# A minibinder on the strand edge of a bacterial monooxygenase

The starting design was a 92-residue minibinder that laid its fourth strand alongside a strand of the target, an antibiotic biosynthesis monooxygenase from Pseudomonas alcaligenes, and rested its second helix against the neighbouring helical surface. All structures and binding effects described here were computed, not measured.

Target sequence: MPQAIVGLVSCQAMRNQAATLEQRLVELQQRILTDAACQGCELLRQGEVWQLRGLWVSRQALEANLRLPHLQEMLGRLLGEGLVQRLELYQEASGFSRSSGG

Starting design: MYEEEFEEMVREAADEDDVVFSYIPDEYDEEEGVWEARIKVRKIKGGRSVTLEINVVFDPEDNPDQRRELREFMKVLLRLFLDGMEFLEELN

Computed backbone of the complex, before any changes:
Amino acid sequence: MPQAIVGLVSCQAMRNQAATLEQRLVELQQRILTDAACQGCELLRQGEVWQLRGLWVSRQALEANLRLPHLQEMLGRLLGEGLVQRLELYQEASGFSRSSGG
Amino acid sequence: MYEEEFEEMVREAADEDDVVFSYIPDEYDEEEGVWEARIKVRKIKGGRSVTLEINVVFDPEDNPDQRRELREFMKVLLRLFLDGMEFLEELN
């Protein structure tokens, strides 16, 4: 049975950092999409808040991806470069139910 | 039990004057039929404030390892935040 998991990374940009934050999130999106266990990854924007919404084959796959050294480095840089004032991380049991056009 | 581990991690990584930590115990969301756990950490230094909020949703009737996996996942995310905040201080 499929146990797809939705992983959400929500970022609110620090003042004057929106363009740089978006560039970093696009890079993160592209890196996430290279993982075979990722069924899709959308980058959504609402004002100064961006959301990366990824669909994963399992919770273990999402967690394994987050433990990759370069993923941790990219996330850590969001914080260390002062690009965000708020970072939210979510994991849901439901979400992106179909990876193909449905 | 999770609260004690997370509080210790924050205490080890932070200057007491610069960090506010709160743990929101597991809460049942009746609309979605799931449990939700939250950690909120705010680092304040030199007029700069960054907040990490971790929210994890789980089904209590899911697999028997869900609580252990939840704890480990939250620890990974908290470590990422605390490490990232160290980079911020080094850049300034």
């Amino acid at each position: 049975m499929p146990q797809a998991i939705v992983g959400l990374v929500s970022c609110q940009a620090m003042r004057n950092q929106a363009a740089t934050l978006e560039q970093r999130l696009v890079e993160l999106q592209q890196r996430i999409l290279t993982d075979a266990a990722c069924q899709g990854c959308e980058l959504l924007r609402q004002g100064e808040v961006w959301q990366l919404r990824g669909l994963w084959v399992s919770r273990q796959a999402l967690e394994a991806n987050l433990r990759l050294p370069h993923l941790q480095e990219m996330l850590g840089r969001l914080l260390g470069e002062g690009l965000v004032q708020r970072l939210e991380l979510y994991q849901e049991a439901s979400g992106f139910s179909r990876s193909s056009g449905g | 039990m999770y609260e004690e581990e997370f509080e210790e991690m924050v205490r080890e990584a932070a200057d007491e004057d610069d960090v506010v930590f709160s743990y929101i115990p597991d809460e049942y969301d009746e609309e979605e039929g799931v449990w939700e756990a939250r950690i909120k950490v705010r680092k304040i230094k030199g007029g700069r404030s960054v907040t990490l909020e971790i929210n994890v949703v789980f089904d209590p009737e899911d697999n028997p390892d869900q609580r252990r996996e939840l704890r480990e996942f939250m620890k990974v995310l908290l470590r990422l935040f605390l490490d990232g905040m160290e980079f911020l201080e080094e850049l300034n």

Binder Thr51, Glu53 and Asn55 made backbone hydrogen bonds along target Gln85, Leu87 and Leu89, and Glu53 also formed a salt bridge with target Arg86. Beside this pairing, binder Leu52, Phe73, Leu77, Leu80 and Phe81 covered a leucine-rich patch. Each variant was built on, and compared with, the best design so far, called the parent sequence.

## The paired strand and the helix beside it

Asn55→Glu was, by prediction, probably a worse binder. This position on the binder's fourth strand had hydrogen-bonded to the backbone of target Leu89, and the variant could not be placed reliably. Glutamate has the same backbone groups, so the side chain was the likely problem, perhaps because it brought negative charge toward target Glu88 and Glu92.

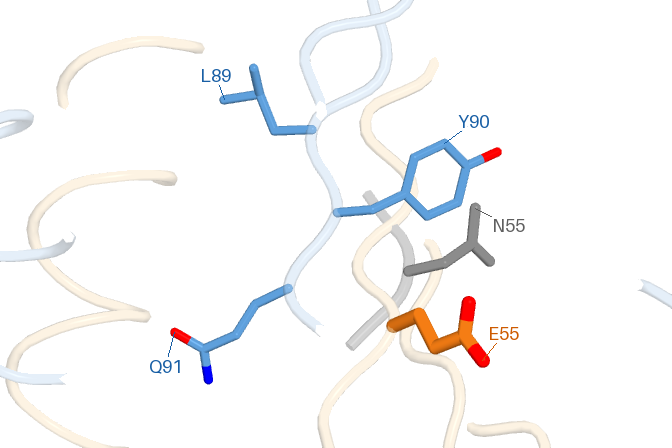
Asn55→Glu, with the old side chain in gray, the new one in orange, and target Leu89, Tyr90 and Gln91 in blue. Only one of the repeated predictions is pictured each time, with dashes for its possible hydrogen bonds; only those that persist from model to model count as bonds in the text.

Variant Leu52→Ile + Glu72→Arg + Leu80→Tyr + Leu91→Ile showed a loss in computed affinity. Binder Leu52 had lain against target Leu87, and binder Leu80 against target Gln72 and Leu75, while the other two positions were peripheral. No dependable complex emerged. A tyrosine may have been too bulky for the helix face, but the four effects could not be separated.

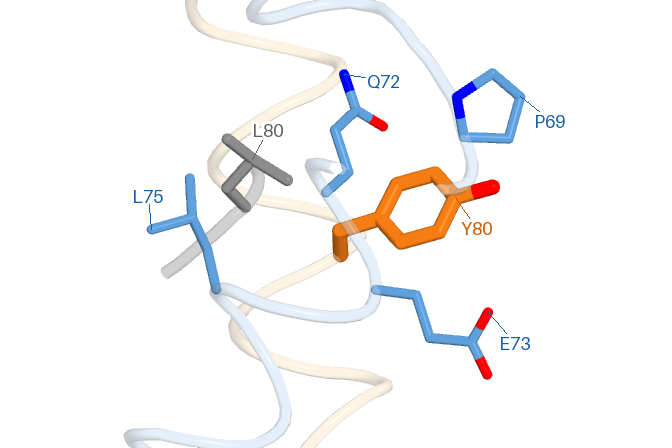
Leu80→Tyr, with target Pro69, Gln72, Glu73 and Leu75.

Engineered into the parent sequence, Glu53→Asp + Phe81→Gln loosened predicted binding. The first replacement shortened the acid that reached target Arg86, and the second put a polar amide where an aromatic ring had covered target Leu79. With the variant's position uncertain, this result alone could not assign the loss to either.

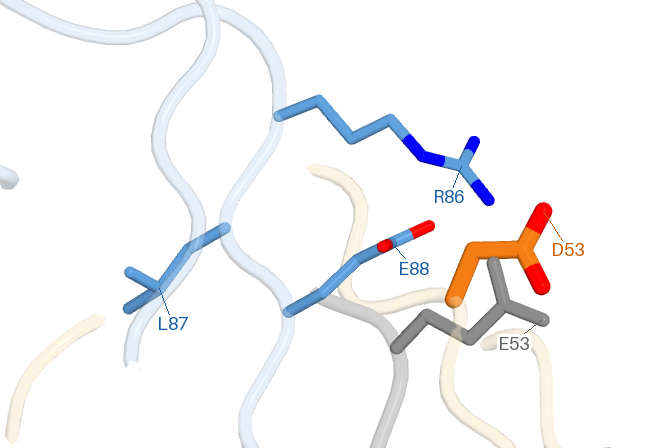
Glu53→Asp laid onto the parent's pose, with target Arg86, Leu87 and Glu88.

Phe73→Tyr + Phe87→Tyr seemed to help modelled binding. On the binder helix, Tyr73 kept the ring's contact with target Glu63 and Leu66 and hydrogen-bonded to target Gln91, which phenylalanine had simply leaned on. Binder residue 87 only grazed target Gly80 before and after, while binder Leu52 gained contact with target Leu89. A hydroxyl meeting the polar rim of the patch is a plausible explanation, though Tyr73 was not tested alone. Both replacements were carried forward.

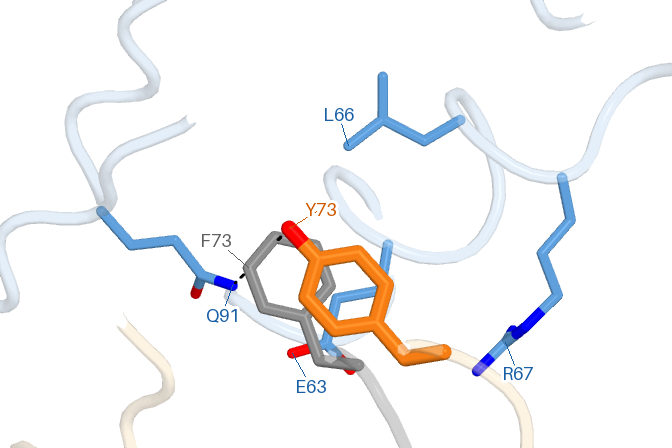
Phe73→Tyr, with target Glu63, Leu66, Arg67 and Gln91.

Glu32→Arg + Arg48→Phe + Glu53→Asp + Asn55→Arg was predicted to be a much worse binder. Binder residues 32 and 48 had made only glancing contacts, whereas 53 and 55 held the strand pairing, with Asn55 in this parent also meeting target Tyr90 and the Gln91 backbone. Three of the replacements altered charge, but without a trustworthy structure the cause stayed open.

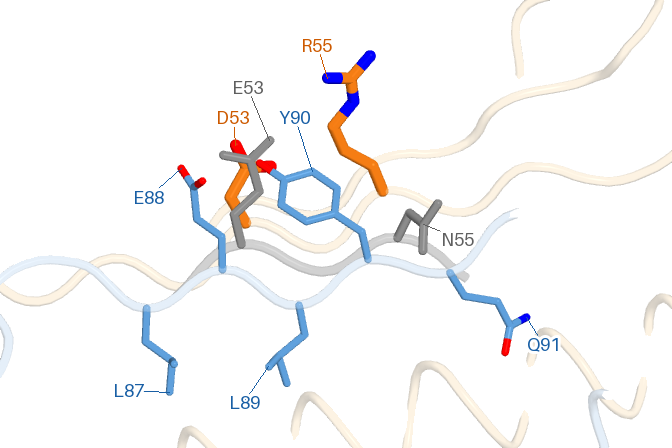
Glu53→Asp + Asn55→Arg, with target Leu87, Glu88, Leu89, Tyr90 and Gln91.

Assessed against the target, Leu52→Ala + Leu77→Phe + Tyr87→Lys + Glu89→His gave a large loss in predicted affinity. Binder Leu52 and Leu77 had converged on target Leu89 from strand and helix, while binder Tyr87 and Glu89 merely brushed target Gly80. The variant found no clear seat. Alanine could have left a cavity and phenylalanine could have crowded its neighbours, although neither was examined singly.

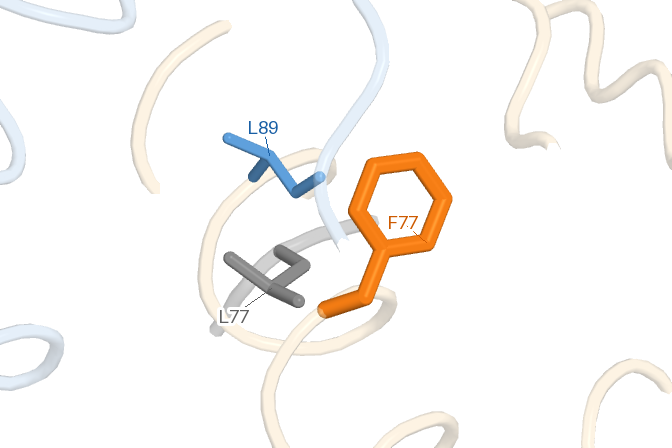
Leu77→Phe, with target Leu89.

## Along the strand and its neighbouring loop

Introduced alone, Val56→Arg tightened predicted binding. The valine, on the binder's fourth strand, had made no consistent target contact. Arginine reached target Arg59 and Glu63 and formed a salt bridge with the latter, which apparently outweighed the nearby positive charge. Binder Ile54 took over from Leu52 against target Leu89, and binder Val57 gained a backbone hydrogen bond to target Gln91. Arg56 joined the parent sequence.

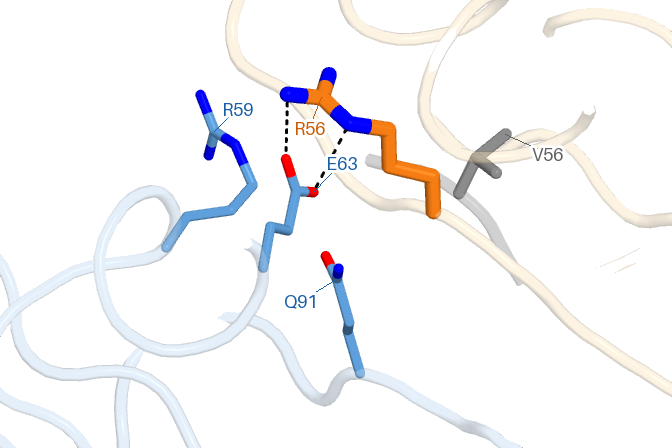
Val56→Arg, with target Arg59, Glu63 and Gln91.

Asn55→Arg seemed not to matter for computed binding. Arginine preserved the contacts with target Leu89, Tyr90 and Gln91 and added a salt bridge to target Glu92. However, binder Val34, Ile54 and Val57 lost their respective interactions with target Ala93, Leu89 and Gln91. The gain and losses may have cancelled, and Asn55 stayed.

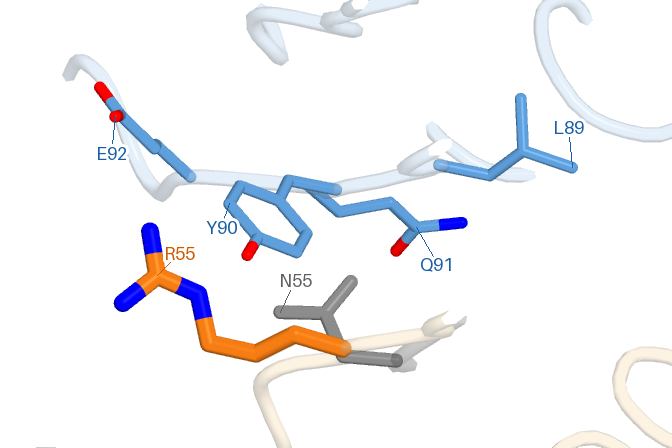
Asn55→Arg, with target Leu89, Tyr90, Gln91 and Glu92.

Asn55→Glu, repeated on this newer parent, was predicted to bind far less well. The asparagine had sat against target Tyr90 and bonded to the Leu89 and Gln91 backbone, and glutamate again yielded no reliable complex. Since a neutral amide and a long cation were both tolerated, repulsion by the target's nearby acids is a likelier reason than size.

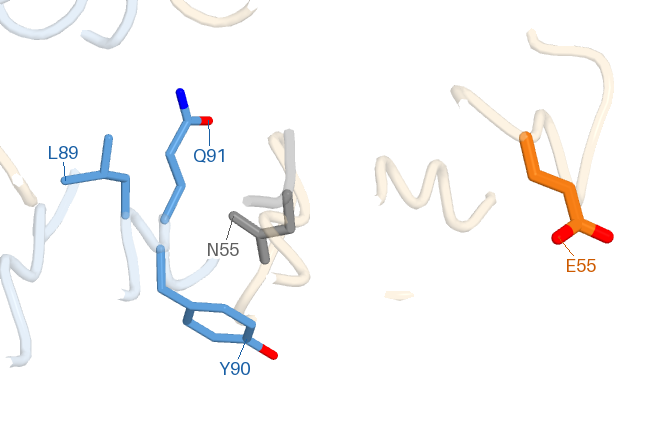
Asn55→Glu laid onto the parent's pose, with target Leu89, Tyr90 and Gln91.

Variant Val50→Ile + Asn55→Arg showed a large loss in modelled affinity. Binder Ile50, like valine, only skimmed target Met14, Leu79, Val84 and Gln85. Arg55 kept the strand pairing but lacked its salt bridge. The binder's Ile54 and Val57 interactions went again, as did Thr51's contact with target Arg86, although binder Leu77 picked up target Leu66. As Arg55 alone had been neutral, the comparison implicated Ile50, at least in this combination; its extra bulk may have shifted the strand.

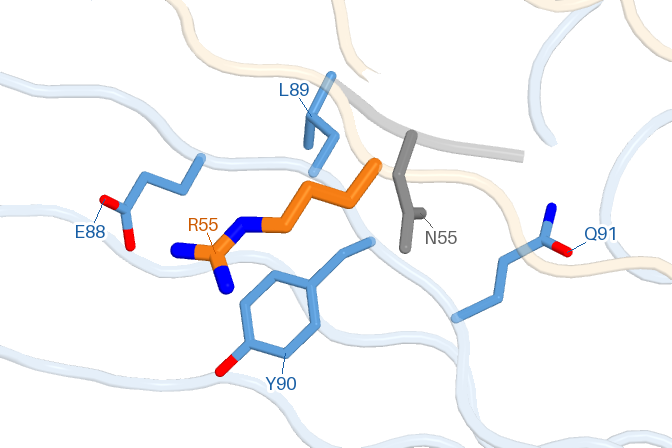
Asn55→Arg, with target Glu88, Leu89, Tyr90 and Gln91.

Placed in the parent sequence, Glu32→Ser sharply weakened predicted binding. Glu32, in a binder loop, had rested on target Ala93. Serine gave that up for a faint contact with target Arg98, and binder Val34 also came off Ala93. The longer side chain may have helped seat the loop, though these modest contacts hardly explain so large an effect.

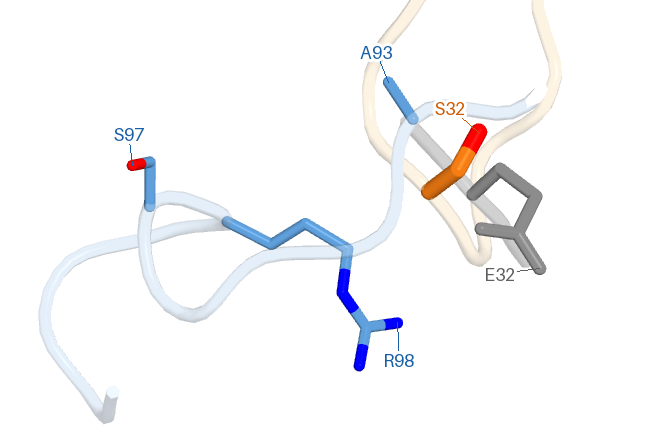
Glu32→Ser, with target Ala93, Ser97 and Arg98.

## The hydrophobic face

Leu52→Glu + Asn55→Arg + Leu88→Phe + Leu91→Phe seemed to hurt modelled binding badly. Binder Leu52 had covered target Leu87, whereas the binder's loop leucines 88 and 91 lay loosely near target Gly80. No convincing arrangement was found. Burying a carboxylate against leucine is costly, which makes Glu52 the natural suspect, but the other replacements may have contributed.

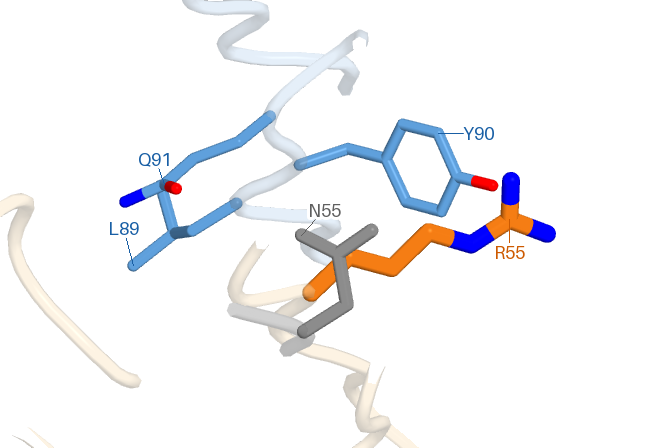
Asn55→Arg laid onto the parent's pose, with target Leu89, Tyr90 and Gln91.

Leu77→Lys came out of the calculation as probably a much worse binder. The leucine had reached from the binder helix to target Leu89, and the lysine variant had no well-defined position. Presumably its charge would have had to shed water in a nonpolar site with no partner to compensate.

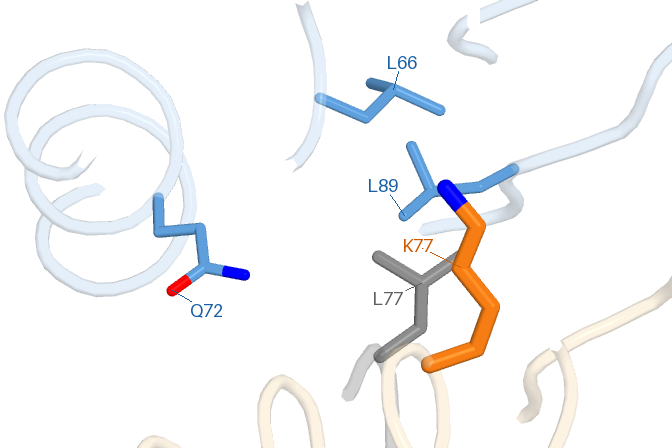
Leu77→Lys, with target Leu66, Gln72 and Leu89.

Variant Tyr73→Trp gave a steep fall in computed affinity. Binder Tyr73 had fitted against target Glu63 and Leu66, and with tryptophan the complex could not be modelled reliably. Both phenylalanine and tyrosine had been accommodated, suggesting room for a single ring but not for the wider indole.

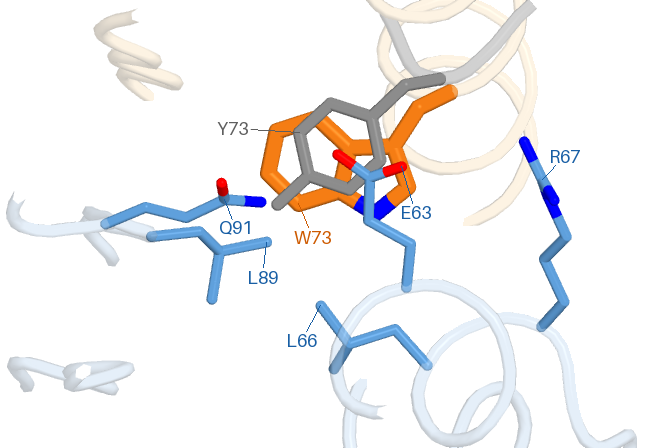
Tyr73→Trp, with target Glu63, Leu66, Arg67, Leu89 and Gln91.

## The strand's polar face and the helix flank

Engineered into the parent sequence by itself, Glu53→Asp tightened predicted binding. Aspartate kept the backbone bonds to target Leu87 and Leu89 and the salt bridge to target Arg86, and remained near the like charge of target Glu88. It also settled against target Tyr90 and hydrogen-bonded to it, the probable source of the gain. Asp53 was retained. In hindsight, Phe81→Gln looked the likelier cause of that earlier pair's loss, although the parent had since changed.

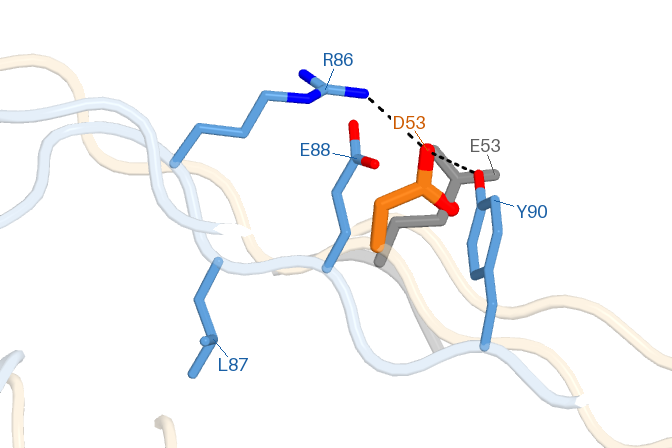
Glu53→Asp, with target Arg86, Leu87, Glu88 and Tyr90.

Glu31→Gln + Thr51→Tyr + Glu72→Asp + Leu80→Ile appeared to help computed binding, and all four were kept. Binder Tyr51 preserved the strand pairing and the contact with target Arg86, and Ile80 still met target Gln72 and Leu75. Binder Gln31 lost a marginal contact with target Arg98, while Asp72 stayed at the fringe of target Arg67.

The clearer changes lay elsewhere. Binder Gly84 gained a backbone hydrogen bond with target Gly80, and binder Met85 closed onto target Leu79. Target Arg86 lost both its unfavourable proximity to binder Lys40 and its salt bridge with Asp53, and binder Val76 left target Arg67. The helix may have settled differently, but no single replacement could be credited.

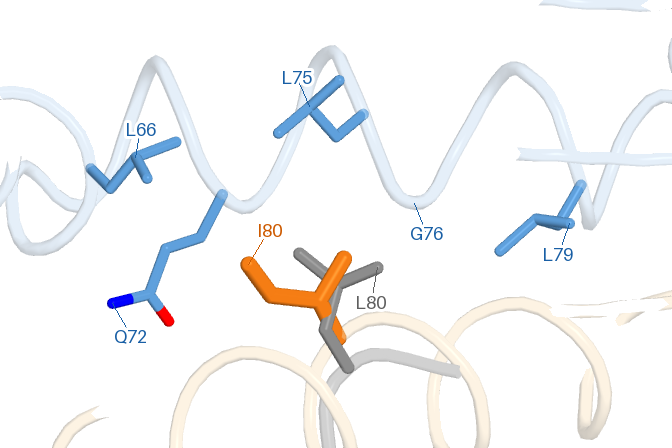
Leu80→Ile, with target Leu66, Gln72, Leu75, Gly76 and Leu79.

## The interface as a whole

That last variant was the best overall, with a confidently modelled interface and far better predicted binding than the starting design. It carried Glu31→Gln + Thr51→Tyr + Glu53→Asp + Val56→Arg + Glu72→Asp + Phe73→Tyr + Leu80→Ile + Phe87→Tyr.

Final design: MYEEEFEEMVREAADEDDVVFSYIPDEYDEQEGVWEARIKVRKIKGGRSVYLDINRVFDPEDNPDQRRELRDYMKVLLRIFLDGMEYLEELN

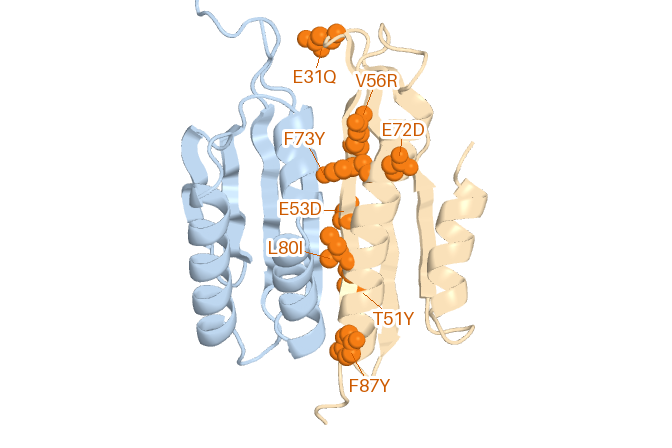
The final complex, with the target in pale blue, the binder in pale orange, and side chains that differ from the start as orange spheres.

The predictions favour a binder whose residues 51, 53 and 55 pair through their backbones with target Gln85, Leu87 and Leu89. Along that strand, they prefer aspartate at 53 to engage target Tyr90, asparagine at 55 (arginine was no better), and arginine at 56 to reach target Glu63.

Beside the strand, they favour nonpolar cover for the target's leucines: binder Leu52 on Leu87, binder Ile54 and Leu77 on Leu89, an aliphatic binder residue 80 on Leu75, and binder Phe81 and Met85 on Leu79. Binder position 73 suits a single aromatic ring, with tyrosine in the best design.

The clearest things to avoid in the binder are glutamate at 55, lysine at 77, tryptophan at 73 and trimming Glu32 to serine. Combined replacements also argue, less firmly, against isoleucine at 50, a small or charged residue at 52, and a polar one at 81.